Designing a minibinder against an N-acetyltransferase

The target is an N-acetyltransferase from Alphaproteobacteria: MPDAERPKKAAPSASETVGREDWPSKGRYRIVVDGVEAEMTYSRAGKELIIIDHTDVPAALRGRKVGERLARQAVEDARREGVAIIPLCPFAKAQIERHPEWQDVLRK

The starting binder is: DPPDDYFYINLNDSDGRASLVVVLNLEDAPPERARKKREAARKAEERIDRNPDAVEDYYFEYFPDEDELVLALYGREEGARAFAAFIRDFLASQ

Predicted complex (target, then binder):
Amino acid sequence: MPDAERPKKAAPSASETVGREDWPSKGRYRIVVDGVEAEMTYSRAGKELIIIDHTDVPAALRGRKVGERLARQAVEDARREGVAIIPLCPFAKAQIERHPEWQDVLRK
Amino acid sequence: DPPDDYFYINLNDSDGRASLVVVLNLEDAPPERARKKREAARKAEERIDRNPDAVEDYYFEYFPDEDELVLALYGREEGARAFAAFIRDFLASQ
Repeated sequence: MPDAERPKKAAPSASETVGREDWPSKGRYRIVVDGVEAEMTYSRAGKELIIIDHTDVPAALRGRKVGERLARQAVEDARREGVAIIPLCPFAKAQIERHPEWQDVLRK
Repeated sequence: DPPDDYFYINLNDSDGRASLVVVLNLEDAPPERARKKREAARKAEERIDRNPDAVEDYYFEYFPDEDELVLALYGREEGARAFAAFIRDFLASQ
């Protein structure tokens, strides 16, 4: 019997996986690391655009690539959904600028 | 009548910056109302052009399939609030 306490290919805990809440006009990406929450929020416009309008990565999570993980999830979701991103908040803009492979999702 | 327009300001408390996103819906609006929404967006963009220090970045697009005008900007909180008020006041005027 496999060890019941050890799931196969131990995925990050649910608290360390980027979550998403999405509503008709806005949404957010969220992750909790060591009990500390970070988020990246967006507004929807048209059927084909999200505008990333805010990012909050607390100082306690600095240097842990949390903001990058939030931006990566937003980019991957945008590709899957066929939507473009306007990174209005400077943090998200900087993250995408540092990753040339993400820039196909930019609206301009 | 109640708008289906969207106004959202998100504040960054740590540095006094904010984003503003405005979505003005033209679909099924009476023609005079739709013209007023188009004019509000045009005047907001002209205001940015005349005072580029008022914002750090902005984005404007018309989406023809949804018949929506989108204006988004980032900058100082008082600037974002002033733009929101400007658009609201213009849309409320005669």

Every structure here is computed, and every effect on binding is a call based on how a model judges the interface, with nothing measured.

1. Tighter or looser binding after the binder substitutions Y6H/V21L? Prediction: much looser. In the starting design, Y6 on strand 1 rests against target S25 and S43 and hydrogen-bonds to S43, while V21 on strand 2 meets target S43 and I51. The variant cannot be placed reliably on the target. Histidine may fall short or leucine may crowd the site, but their effects cannot be separated. The starting design remains the template, the best so far, on which the next design is built.

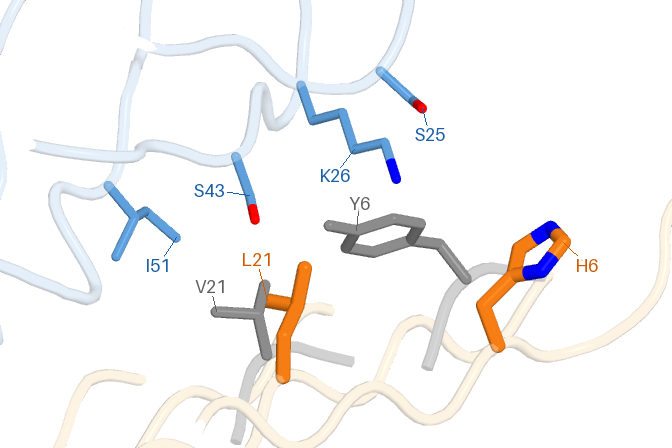
Y6H/V21L near target S25, K26, S43 and I51, with old side chains gray, new ones orange and target residues blue. Throughout, dashed lines are the polar contacts of just the one model drawn; the text follows the consensus of the predictions, so the two can differ.

2. Does A41F/F63L make a stronger binder, a weaker binder, or no change? Prediction: a stronger binder. On strand 3, binder F63 lies against target G46 and L49, whereas L63 touches A45, E48 and L49. Leucine may fit this patch better than a rigid ring. Binder position 41, in helix 1, makes no lasting target contact either way, though it could contribute indirectly. Both substitutions enter the template.

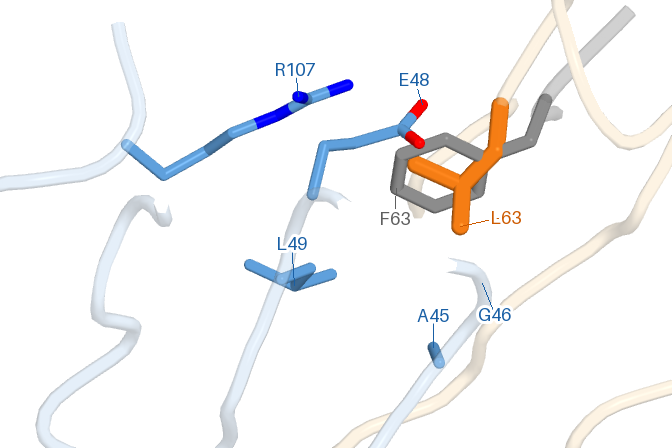
F63L beside target A45, G46, E48, L49 and R107.

3. What is the net effect on binding when the template takes D57R? Prediction: no net effect. Binder D57, on strand 3, forms a salt bridge with target K93. Arginine puts a positive charge against that lysine but hydrogen-bonds to the backbone of target L88, which may offset the cost. The template keeps D57.

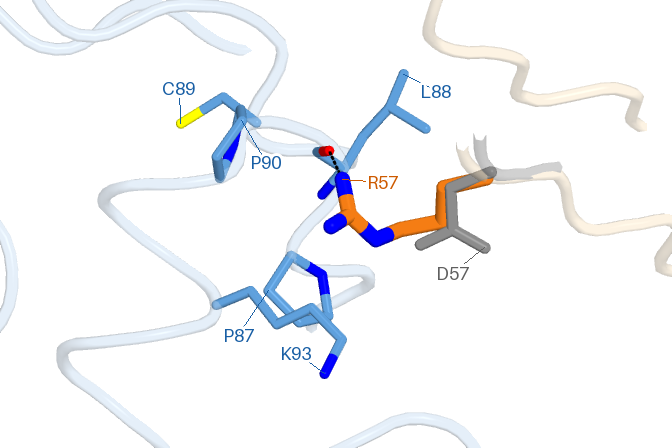
D57R beside target P87, L88, C89, P90 and K93.

4. Is binding tighter or looser after D65K/E66K? Prediction: much looser. Both acidic residues of this binder loop sit near target E48, and E66 also touches target G46 and hydrogen-bonds to the backbone of K47. Lysines might be expected to attract E48, yet the model finds no convincing bound arrangement. Repulsion from target K47 or a disturbed loop could be responsible. The template stands.

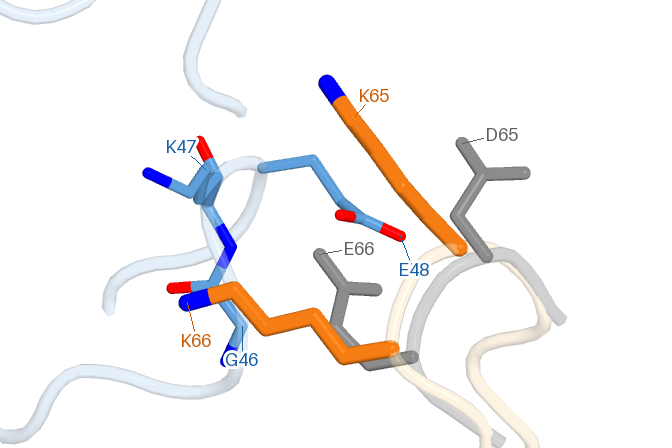
D65K/E66K laid onto the earlier design's pose, near target G46, K47 and E48.

5. Where does E66D belong: stronger binder, weaker binder, or no change? Prediction: stronger binder. Aspartate keeps the contact with target G46 and the hydrogen bond to the K47 backbone. It adds a backbone hydrogen bond to target E48, against which binder D65 now also rests. The charge is unchanged, so the shorter side chain probably lets the two loops fit together better. D66 joins the template.

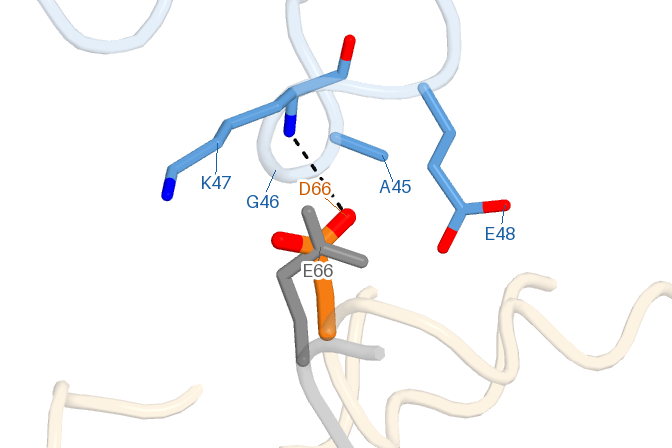
E66D beside target A45, G46, K47 and E48.

6. What does L63Y do to binding overall? Prediction: a large net loss. Binder L63 nestles against target A45, E48 and L49, and with tyrosine no dependable complex emerges. Phenylalanine is accommodated here in the starting design, so the ring together with its hydroxyl may be too long or too polar for the patch. L63 stays.

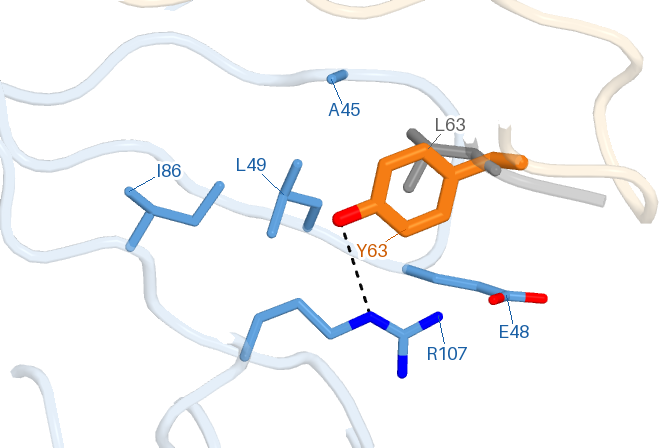
L63Y near target A45, E48, L49, I86 and R107.

7. Tighter or looser after Y59L? Prediction: looser. On strand 3, binder Y59 spans target I86 and L88, while leucine reaches only I86. Other contacts shift too, and binder Y62 loses a backbone hydrogen bond to target R107. The broad ring seems to cover this largely hydrophobic surface better than leucine can. The template retains Y59.

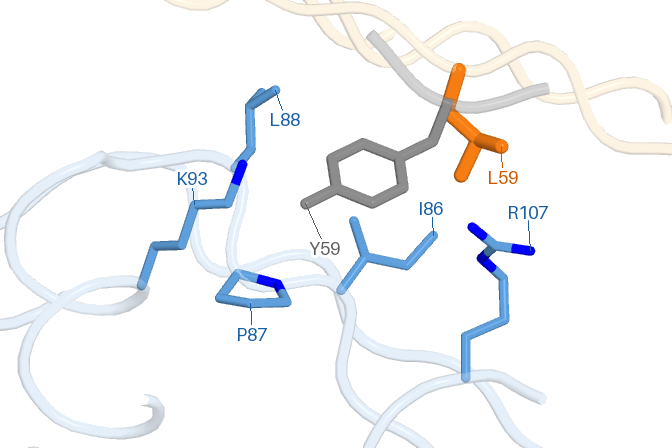
Y59L near target I86, P87, L88, K93 and R107.

8. Is the V70T design stronger, weaker, or unchanged as a binder? Prediction: far weaker. Binder V70, on strand 4, sits against target L49, and the threonine variant has no trustworthy placement. Threonine is close to valine in shape but trades a methyl group for a hydroxyl, which suggests that this spot needs to be nonpolar. V70 stays.

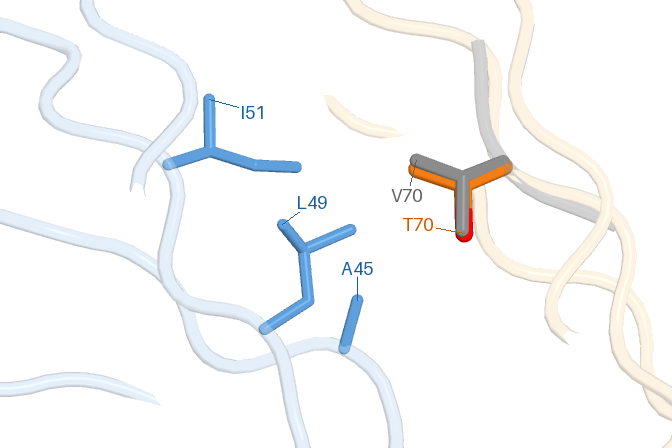
V70T near target A45, L49 and I51.

9. What is the net effect of E68D/Y74F, both on strand 4? Prediction: essentially none. Binder E68 hydrogen-bonds to the backbone of target G46, whereas the shorter aspartate only grazes A45 and G46. Binder F74 covers target L88 and P90 just as tyrosine does. Neither that hydrogen bond nor the tyrosine hydroxyl looks essential, although opposing effects could cancel. Neither substitution is kept.

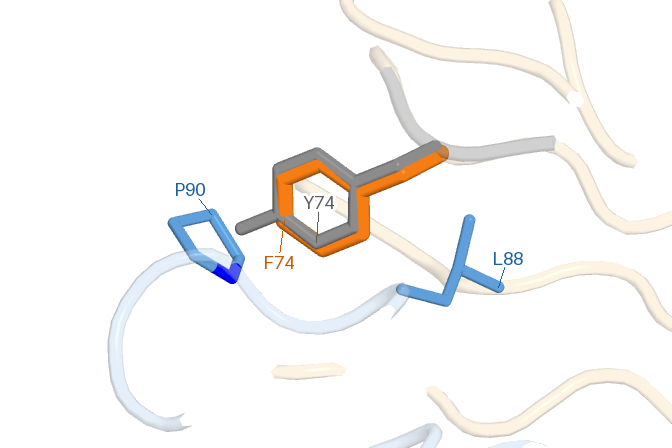
Y74F beside target L88 and P90.

10. Does binding tighten or loosen with E68Q/F90I? Prediction: it tightens. Binder Q68 keeps the hydrogen bond to the backbone of target G46 while removing a charge from an acidic stretch of the binder, which may help near target E48. Binder position 90, in helix 2, has no stable target contact before or after. Meanwhile binder Y59 trades target L88 for L49 and R107. The credit cannot be assigned to either substitution, and both enter the template.

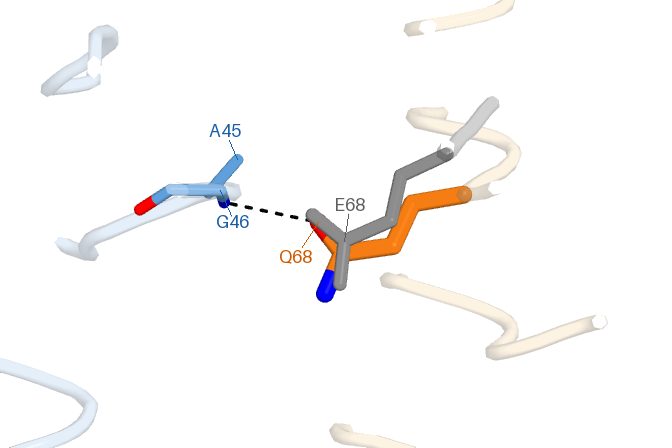
E68Q beside target A45 and G46.

11. Stronger, weaker, or no change with Y58Q/R81E? Prediction: no change. Binder positions 58, on strand 3, and 81, in helix 2, make no consistent contact with the target in either form. A new contact between binder Y8 and target K26 brings no evident benefit. The template is unaltered.

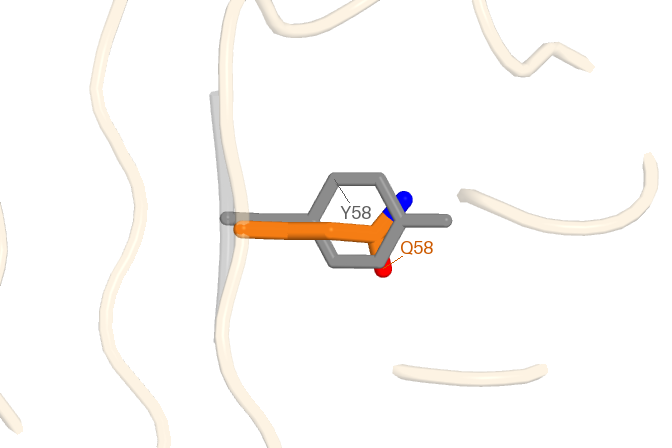
Y58Q, with no target residue near enough to be drawn.

12. What happens to binding on balance with D57R/L73A? Prediction: no net effect. Binder R57 again gives up the salt bridge to target K93, this time hydrogen-bonding to the backbones of target P87 and L88, plausibly an even trade. On strand 4, binder position 73 only brushes target L88 as either leucine or alanine. The pair is not carried forward.

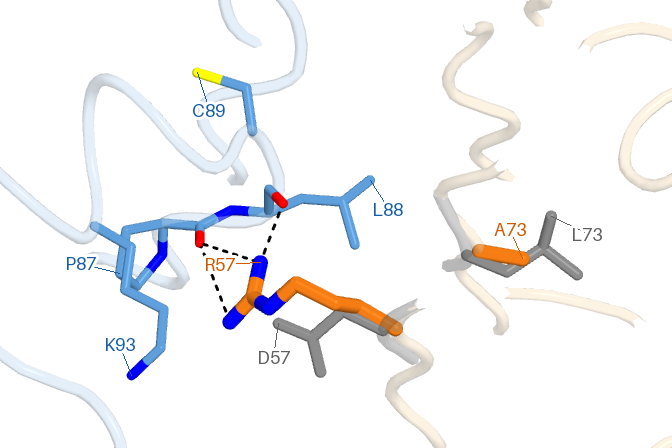
D57R/L73A near target P87, L88, C89 and K93.

13. Tighter or looser binding after L11F? Prediction: neither, really. Binder L11, on strand 1, has no persistent contact with the target, and phenylalanine only skims target H54. The added bulk apparently finds little to engage, and the template keeps L11.

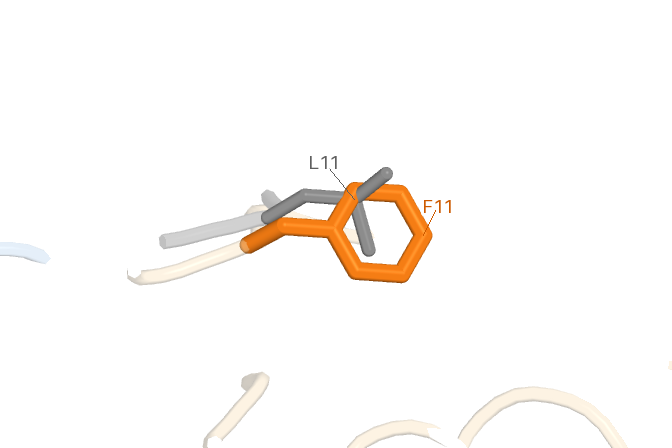
L11F, with no target residue close enough to appear.

14. Which fits L73M: stronger binder, weaker binder, or no change? Prediction: no change. Methionine, like leucine, hardly reaches target L88, and the loss of contact between binder A72 and target I51 has no evident cost. Binder position 73 seems peripheral to the interface. L73 stays.

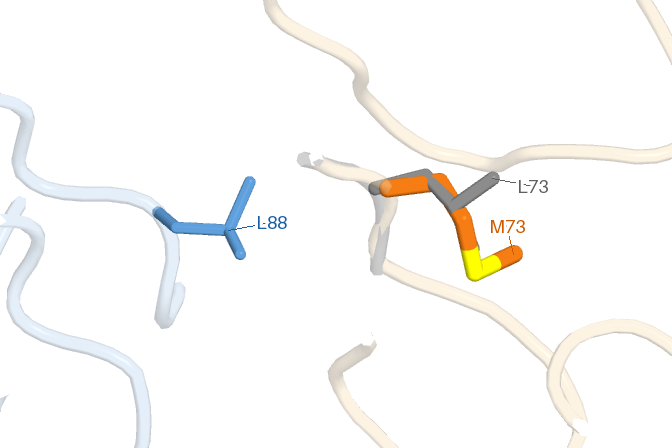
L73M near target L88.

15. What is the net result of D66S/L73M? Prediction: neither gain nor loss. In the current template, binder D66 touches target G46 and makes both a salt bridge with K47 and a hydrogen bond to its backbone. Serine keeps only a glancing contact with G46, and binder M73 remains at the fringe of target L88. Since L73M alone is neutral, serine appears tolerated, which the lost contacts do not explain. Shortness may matter more than charge here. The template stands.

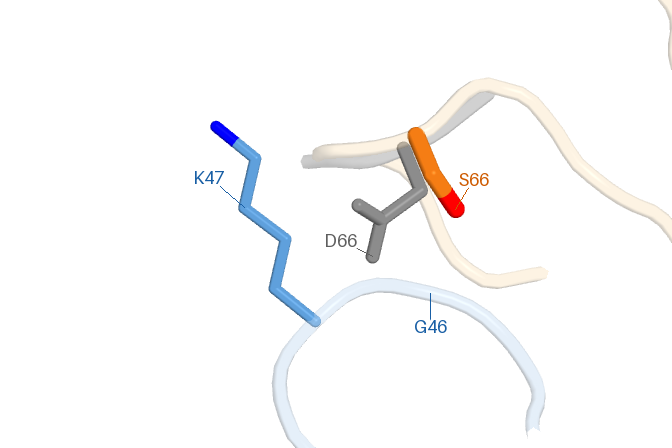
D66S beside target G46 and K47.

16. Is binding tighter or looser with N10Q/N12L? Prediction: looser. Both positions, on binder strand 1, still touch target H54, but Q10 lacks the hydrogen bond that N10 makes to target T41. Binder S19 also loses its contact with target D53, including a hydrogen bond to the backbone. These polar contacts may depend on exact side-chain reach, though neither substitution is tested alone. Both asparagines stay.

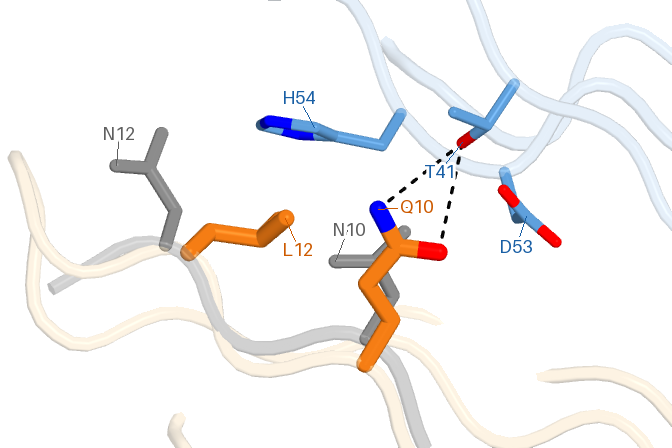
N10Q/N12L near target T41, D53 and H54.

The best overall is design 10, which carries A41F/F63L/E66D/E68Q/F90I and is predicted to bind far better than the starting design, with a confidently modelled interface.

Its sequence is: DPPDDYFYINLNDSDGRASLVVVLNLEDAPPERARKKREAFRKAEERIDRNPDAVEDYYFEYLPDDDQLVLALYGREEGARAFAAFIRDILASQ

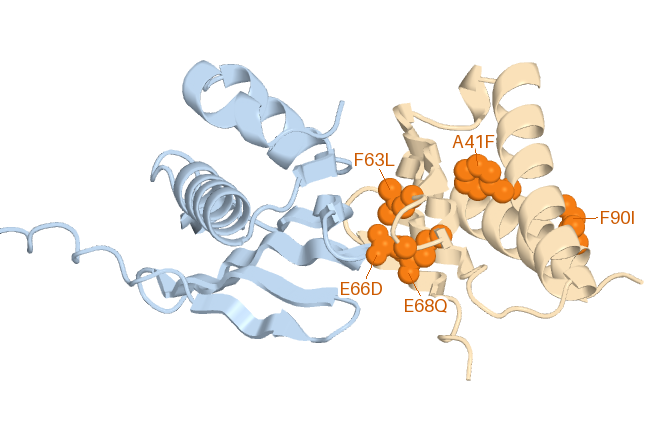
The whole final complex, with the target pale blue, the binder pale orange and the side chains that differ from the start as orange spheres.

So what does this target want from a binder? The predictions favor a sheet that lays nonpolar side chains over target A45, L49, I51, I86, L88 and P90. On the binder, that means a broad ring at 59, leucine at 63, valine at 70 and an aromatic residue at 74, supported by the small V21, V23 and A72. Facing the target's G46 to E48 loop, they favor a short side chain at binder position 66 and possibly a neutral glutamine at 68.

Around this center, the favored design keeps hydrogen bonds from binder Y6, N10 and S19 to target S43, T41 and the D53 backbone, respectively. Binder D57 and E61 form salt bridges with target K93 and R107, although arginine serves about as well at 57 and position 61 is untested.

The predictions argue against tyrosine at binder position 63, threonine at 70 and leucine at 59, and against the pairs D65K/E66K, Y6H/V21L and N10Q/N12L. The substitutions tried at binder positions 11, 58, 73 and 81 leave predicted binding about where it is.